Side-chain swaps in a minibinder against a bacterial PHP domain protein

The target was a bacterial polymerase/histidinol phosphatase (PHP) N-terminal domain-containing protein, or possibly one domain of it. Its site combined a helical stretch rich in hydrophobic and basic side chains with neighbouring loops.

Target sequence: MILNLDLHAHSRFSSDGVSEPEEMVAVAKARGLHGFAITDHNTSACVEYFESKGLLRADGEPVDGFLIIPGQEISTREGHLLALGIRLPDLKGIPAAEAVELIHKQGGIAIPPHPYDSFRAGIRESVLDTLPFDALEVFNAATTFRRWNQQAFDYAERRGLPMTAASDSHHVEALGVSYSILDAETFNVAGVLKAVVKHPRLQQRYLTRKEALRKTFNNVFRFGARKKAKAKAEAQATAAASIPRA

The starting binder, 67 residues long: MLEKLIGLKIRVNGEIIPAPNKNDASIILSAFSDEGSDEEAVEKAIEYLKKDLKEKAKKKGIDIEFE

Backbone model:
């Protein structure tokens, strides 16, 4: 069956993310995704949250036709590494080779994200050459410079690696703007992990300028609205205090 | 270079709000990465951000300044 999955997404459980977990599910469904991987920085807290809400099953089966894949974006010594299909503790600073070994021992898959993005801690090519990862994220919708996606694609093509595309969303409007198209034998976590190494097709879209500015815009106008409401409340309190006592 | 975006201070109705973080800067810059050199892309992104926010803030009666 053909599954549309965003394999790299962050929630408010990442220090740099603002997406509410339930809103992530609603947006992903509205965009026609069959699921996403929750890959917060160095934590599985959002995986625990989804499980506590009945939105993620420990047996890896979908809930109401939607699949949340447990995962983490590990800050390894050599750069970022996605772990998919498993639940890991905080492993910040672990050598990348040890991280890949641990991921495989637990039945997960390892995918280096945005490998040529040095601003975003991509693992360098010379290190990638030494790691037995399972697929490469060749298209990251949030890559700092777009040529870096082309370089990742060229590397994966030279090596015959399976390729993924993902949003790397940190706010809900970015979730699912890019994703991987998997031919999975079963609609569950196990089926997805097997399908990723079968050379998925890629839906590759960057954010428009308007979409890219949305988070900043929302912060400006949420902050402005809060301050305006505070000033109005203070003016009303002052006016009430000036009413003569009888 | 990217420090210009990360360090951008936005004053909203007289108070500084949190600046764009590294990820915000990366996402913003990605939408301009075809604008010539990396330096030109950063400058165009900043110019667009300032113009767009000023226009939208004016429509909503919010005073906005950049430092």
């Amino acid at each position: 069956m053909i599954l549309n999955l965003d394999l790299h997404a962050h929630s408010r459980f990442s220090s740099d993310g603002v997406s509410e977990p339930e809103e992530m599910v609603a947006v992903a469904k509205a965009r026609g995704l069959h699921g996403f991987a929750i890959t917060d920085h160095n934590t599985s807290a959002c995986v625990e949250y989804f499980e506590s809400k009945g939105l993620l099953r420990a047996d890896g089966e979908p809930v109401d036709g939607f699949l949340i894949i447990p995962g983490q974006e590990i800050s390894t010594r050599e750069g970022h590494l996605l772990a998919l299909g498993i639940r890991l503790p905080d492993l910040k600073g672990i050598p990348a080779a040890e991280a890949v070994e641990l991921i495989h021992k637990q039945g997960g898959i390892a995918i280096p994200p945005h490998p040529y993005d040095s601003f975003r801690a991509g693992i360098r090519e010379s290190v990638l050459d030494t790691l037995p990862f399972d697929a490469l994220e060749v298209f990251n919708a949030a890559t700092t410079f777009r040529r870096w996606n082309q370089q990742a694609f060229d590397y994966a093509e030279r090596r015959g690696l399976p390729m993924t595309a993902a949003s790397d969303s940190h706010h809900v409007e970015a979730l699912g703007v890019s994703y991987s198209i998997l031919d999975a034998e079963t609609f569950n976590v196990a089926g997805v992990l097997k399908a990723v190494v079968k050379h998925p097709r890629l839906q590759q879209r960057y954010l428009t300028r308007k979409e890219a500015l949305r988070k900043t815009f929302n912060n400006v106008f949420r902050f402005g609205a809060r301050k305006k409401a505070k000033a109005k409340a203070e003016a009303q309190a002052t006016a009430a205090a000036s009413i003569p006592r009888a | 270079m990217l420090e210009k975006l990360i360090g951008l201070k936005i004053r909203v109705n007289g108070e500084i709000i949190p600046a764009p973080n590294k990820n915000d800067a990366s996402i913003i810059l990605s939408a301009f990465s075809d604008e010539g050199s990396d330096e030109e892309a950063v400058e165009k992104a900043i110019e667009y951000l300032k113009k767009d926010l000023k226009e939208k803030a004016k429509k909503k009666g919010i005073d906005i300044e950049f430092e």

Every structure and every effect on binding described here was computed, and none was measured. Each variant was made from the best design so far, the incumbent, and compared with it.

In the starting model, the binder's second helix lay against target residues A142 to R146 and reached R209 and L213. Its third helix ran along target L213, F217 and F221, while binder V12, E15 and I17 gathered around target F223.

For the E15->G + F32->H variant, predicted affinity fell sharply relative to the incumbent. Binder E15 had rested on target F223 and formed a salt bridge with K227, while binder F32, in the second helix, had leaned on target R209. Glycine removed a side chain and histidine made a ring more polar, but the variant could not be placed reliably, and neither swap could be blamed alone.

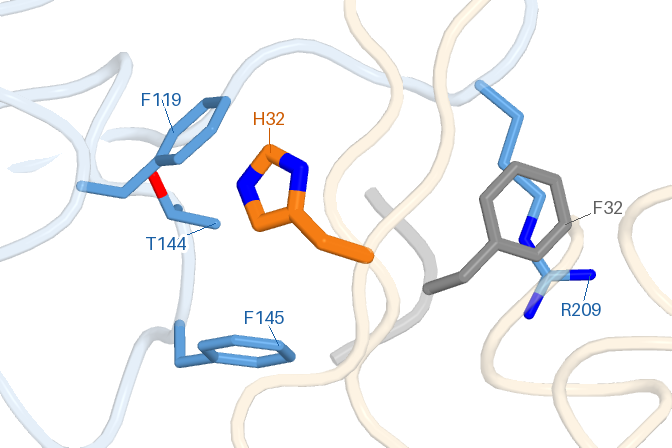
F32->H is overlaid on the earlier pose near target F119, T144, F145 and R209, with the old side chain gray, the new one orange and target residues blue. These views use one predicted model apiece and draw its polar contacts as dashes; the text follows the consensus of the predictions, so the two can differ.

The L49->F variant was classed as roughly affinity-neutral in the prediction and was set aside. Leucine in the binder's third helix had touched target L213, and the larger ring reached T216 as well. The wider contact brought no clear benefit.

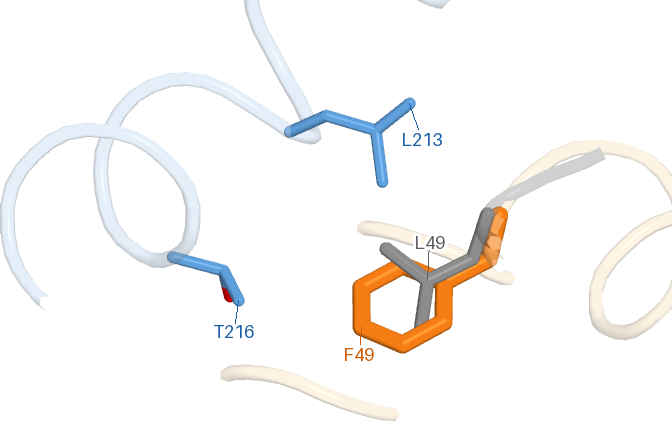
L49->F is shown with target L213 and T216.

Within the binder, N13->Y greatly decreased modelled affinity. This loop asparagine had only grazed target G224 and K227, yet the tyrosine variant had no dependable pose. Such light contacts did not explain the loss, though asparagine may have suited the loop's shape better than a bulky ring.

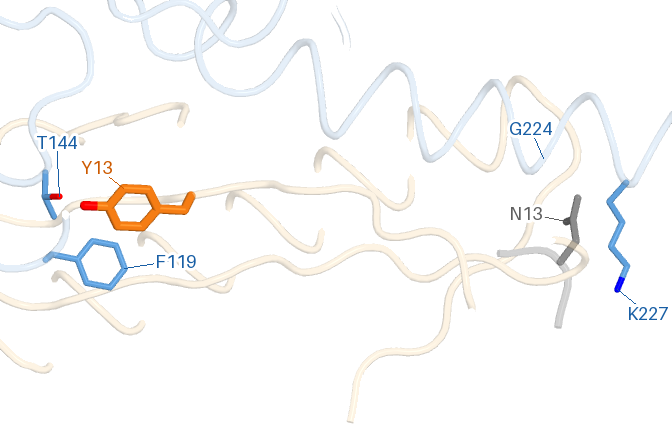
N13->Y is overlaid on the earlier pose near target F119, T144, G224 and K227.

Following E35->D, expected affinity was about maintained, and the incumbent stayed. The binder's loop glutamate had formed a salt bridge with target R209, whereas the shorter aspartate made no lasting contact. That bridge appeared dispensable, or was offset by new contacts such as binder D34 against target R146.

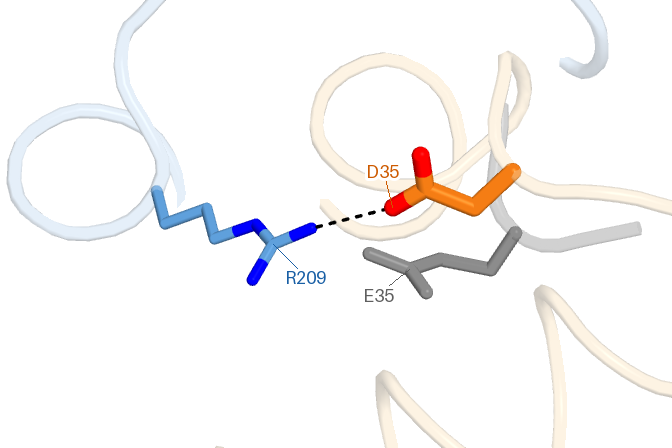
E35->D is shown with target R209.

For the K22->H variant, computed affinity stayed about level, and the swap was dropped. Lysine in the binder's second helix had just brushed target F119, and histidine held no steady contact, so there was probably little to lose.

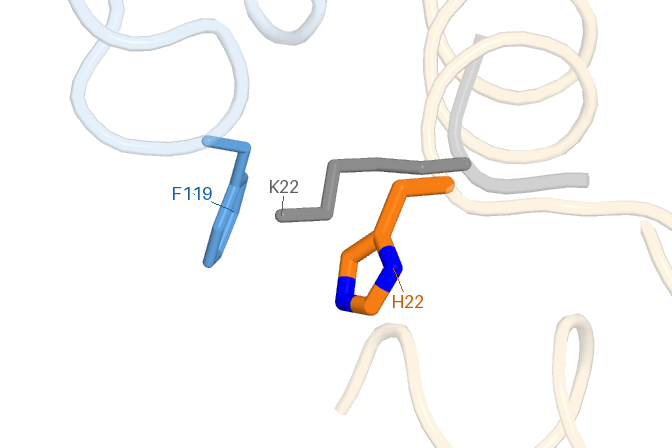
K22->H is shown with target F119.

The prediction classed I17->Q + A57->G as about neutral, and neither swap was kept. Glutamine in the binder's loop lay on target V220 and F223, as isoleucine had. In the third helix, alanine and glycine alike only skimmed target F221, so both positions largely kept their roles.

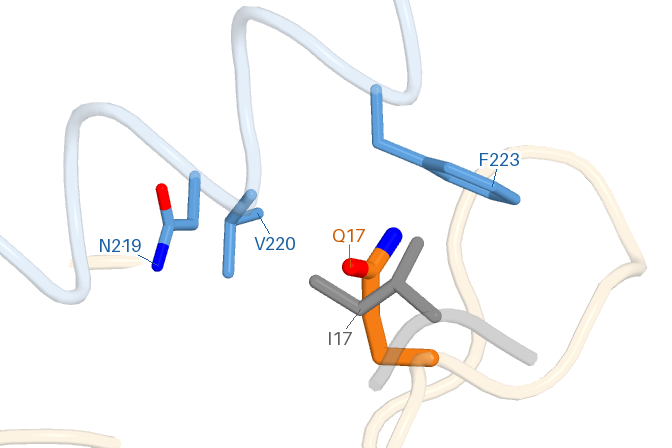
I17->Q is shown with target N219, V220 and F223.

The E15->H swap did not appreciably alter predicted affinity and was not adopted. Histidine gave up the salt bridge to target K227 but lay against both K227 and F223. Covering this patch may have mattered more than carrying a negative charge.

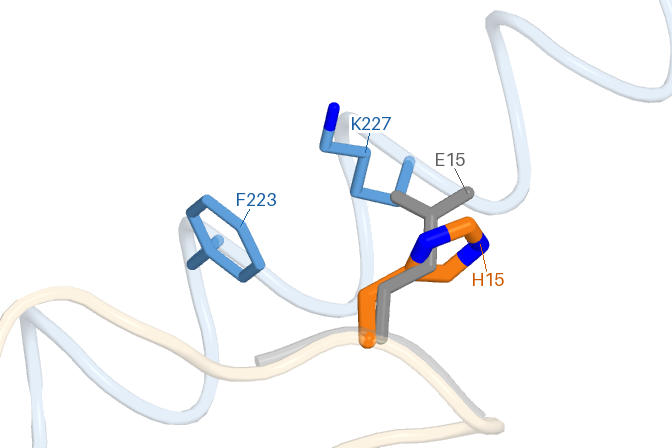
E15->H is shown with target F223 and K227.

Following I17->F, modelled affinity increased, and this variant became the incumbent. Phenylalanine kept isoleucine's contacts with target V220 and F223 and added N219. Nearby, binder N13 gained a hydrogen bond to the backbone of target G224, and binder P18 met target F223, although some contacts with target A142 and F145 were lost. The broad ring probably covered this hydrophobic patch more fully and helped settle the neighbouring loops.

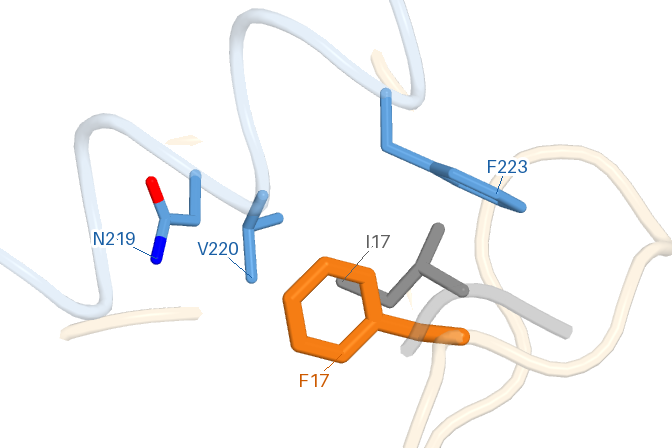
I17->F is shown with target N219, V220 and F223.

For the N21->D + L49->F variant, predicted affinity rose, and both swaps joined F17 in the new incumbent. Binder N21, in a loop, had lightly touched target D16 and K215, while aspartate made no steady contact. Binder F49 spanned target L213, T216 and F217, where leucine had met only L213. Binder D52 and L53 also gained contacts with target F217 and F221, respectively. Closer seating of the third helix was a plausible cause, but L49->F alone had been neutral in the starting design, so neither swap could take sole credit.

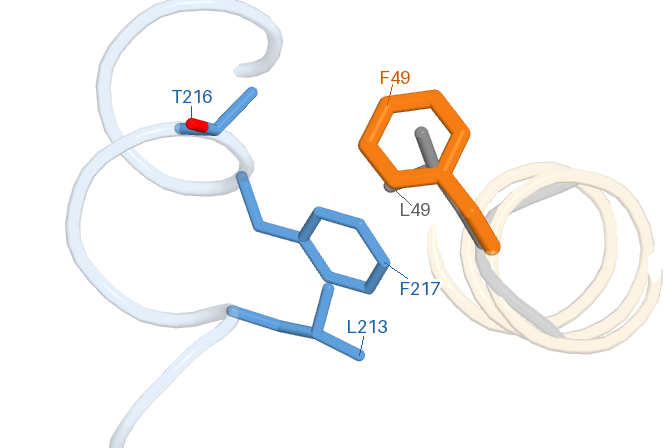
L49->F is shown with target L213, T216 and F217.

The F32->L + D34->R variant was computed to be affinity-reducing and was discarded. Leucine preserved the contact that binder F32 had made with target R209. Binder D34, in a loop, had formed a salt bridge with target R146, whereas arginine put a positive charge near both R146 and R209. Repulsion was the likely explanation, although the swaps were not tested separately.

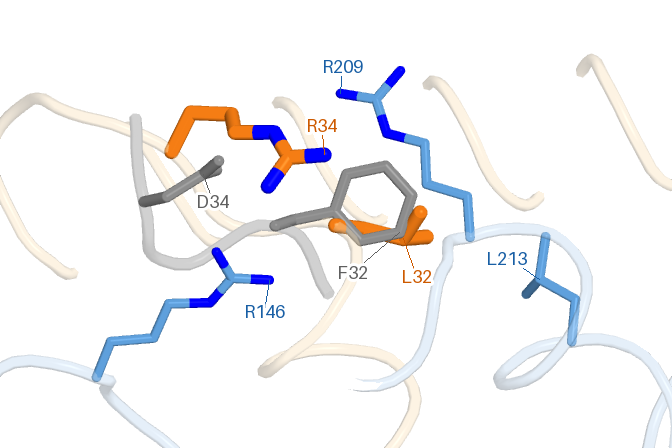
F32->L + D34->R is shown with target R146, R209 and L213.

Within the binder, S37->P decreased expected affinity and was rejected. The loop serine had made no lasting contact, and proline reached target F145. However, binder S33 lost its hydrogen bond to the backbone of target R146, and binder D34 and D38 lost their packing against target R146 and F145, respectively. Proline restricts the backbone and may have pulled these neighbours out of position.

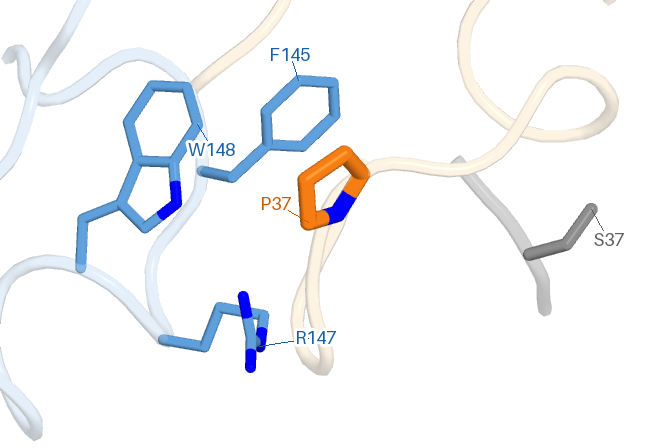
S37->P is shown near target F145, R147 and W148, with the old binder laid onto the new pose.

Following F17->S, predicted affinity dropped far below the incumbent's. The ring had covered target N219, V220 and F223, and with serine no reliable pose emerged. Since glutamine had been tolerated here in a paired swap, polarity alone seemed an unlikely cause. Serine was probably too short to cover the patch that isoleucine, glutamine and phenylalanine had all reached.

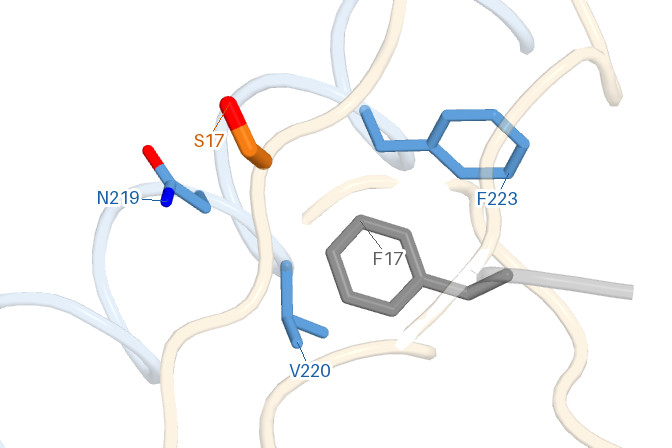
F17->S is overlaid on the earlier pose near target N219, V220 and F223.

For the S30->N + S37->P variant, modelled affinity fell, and the incumbent stood. Binder S30, in the second helix, had touched target A142 and hydrogen-bonded through its backbone to R146. Asparagine kept that bond, added others to target T143, T144 and R146, and reached Y206, while the proline met target F145 and W148. Yet binder S33 again lost its hydrogen bond, and binder E15 its salt bridge. Because proline had been unfavourable alone, the asparagine's own effect remained unknown.

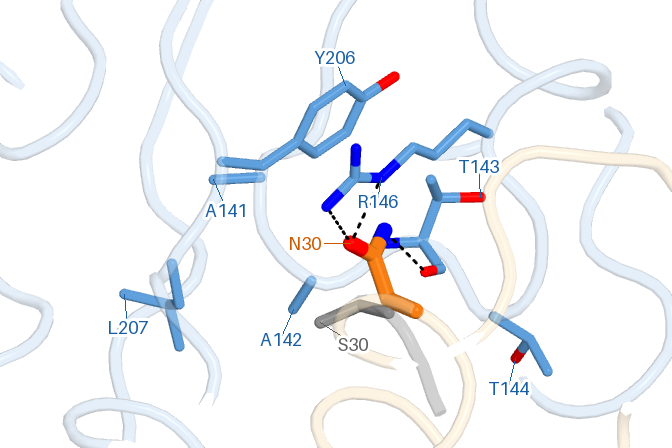
S30->N is shown with target A141, A142, T143, T144, R146, Y206 and L207.

The Y48->I + K56->A variant was predicted to be roughly affinity-neutral and was not carried forward. In the binder's third helix, tyrosine had rested on target R209 and L213, while isoleucine scarcely reached L213. Alanine kept lysine's contact with target F217 and added F221. Either both swaps mattered little or their effects cancelled.

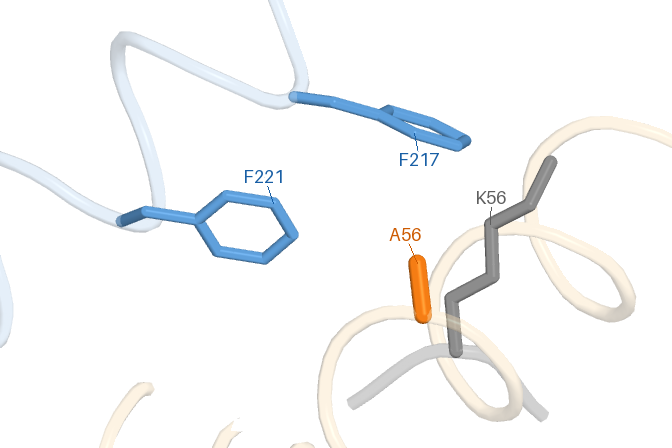
K56->A is shown with target F217 and F221.

The N23->W swap steeply decreased the binder's computed affinity and was discarded. In the incumbent, this second-helix asparagine had sat against target D16. The tryptophan variant could not be placed with confidence, perhaps because so large a ring did not fit that polar spot.

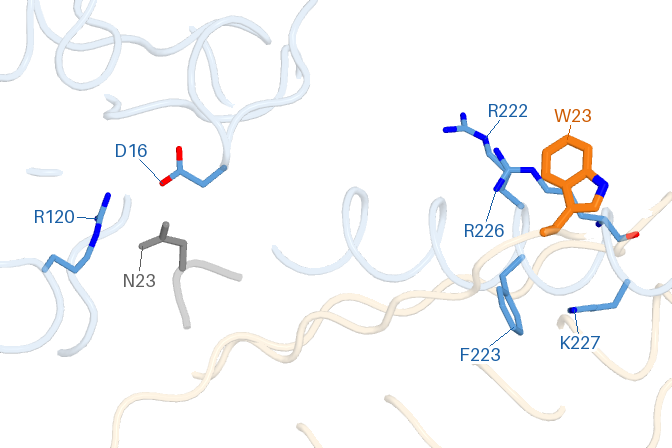
N23->W is overlaid on the earlier pose near target D16, R120, R222, F223, R226 and K227.

Following E15->Y + P20->L, predicted affinity decreased relative to the incumbent. Binder E15 had touched target F223 and paired with K227, but tyrosine kept no steady contact. Leucine settled on target T216, which the loop proline had only grazed. Binder V12, N13 and F17 also lost contacts with target V220, G224 and N219, respectively. The whole segment seemed to have shifted, and either swap could have been responsible.

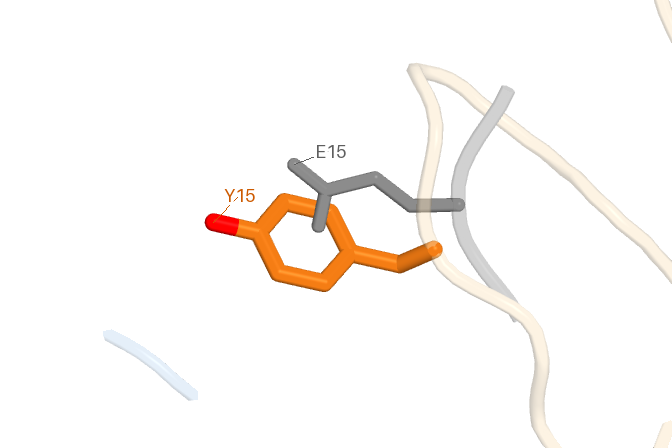
E15->Y is shown with the old binder laid onto the new pose and no target residue near enough to draw.

The best design overall carried I17->F + N21->D + L49->F. It was predicted to bind better than the starting binder, and its interface was modelled with confidence.

Final sequence: MLEKLIGLKIRVNGEIFPAPDKNDASIILSAFSDEGSDEEAVEKAIEYFKKDLKEKAKKKGIDIEFE

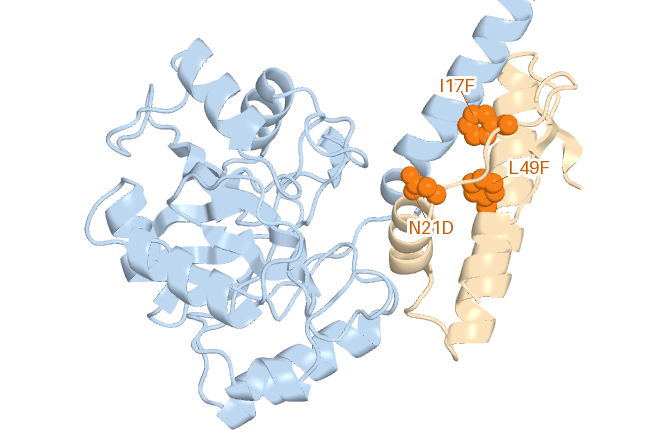
The whole final complex is shown with the target pale blue, the binder pale orange and the side chains from I17->F + N21->D + L49->F as orange spheres.

For this target, the predictions favoured broad coverage of the hydrophobic helical surface. The clearest preference was for phenylalanine at binder position 17, over target N219, V220 and F223. Phenylalanine at binder position 49, over target L213, T216 and F217, was favoured in the company of binder F17 and D21. Binder position 15 accepted glutamate or histidine, both of which stayed against target F223 and K227. Near the target's arginines, the favoured design kept an acidic D34 and the hydrogen bond from S33, while the salt bridge from binder E35 appeared optional.

On the binder, the predictions disfavoured a small serine at position 17, bulky aromatics in place of N13 or N23, and proline at position 37. Paired swaps also cast doubt on a positive charge at position 34, glycine or tyrosine at 15, leucine at 20 and the replacement of F32.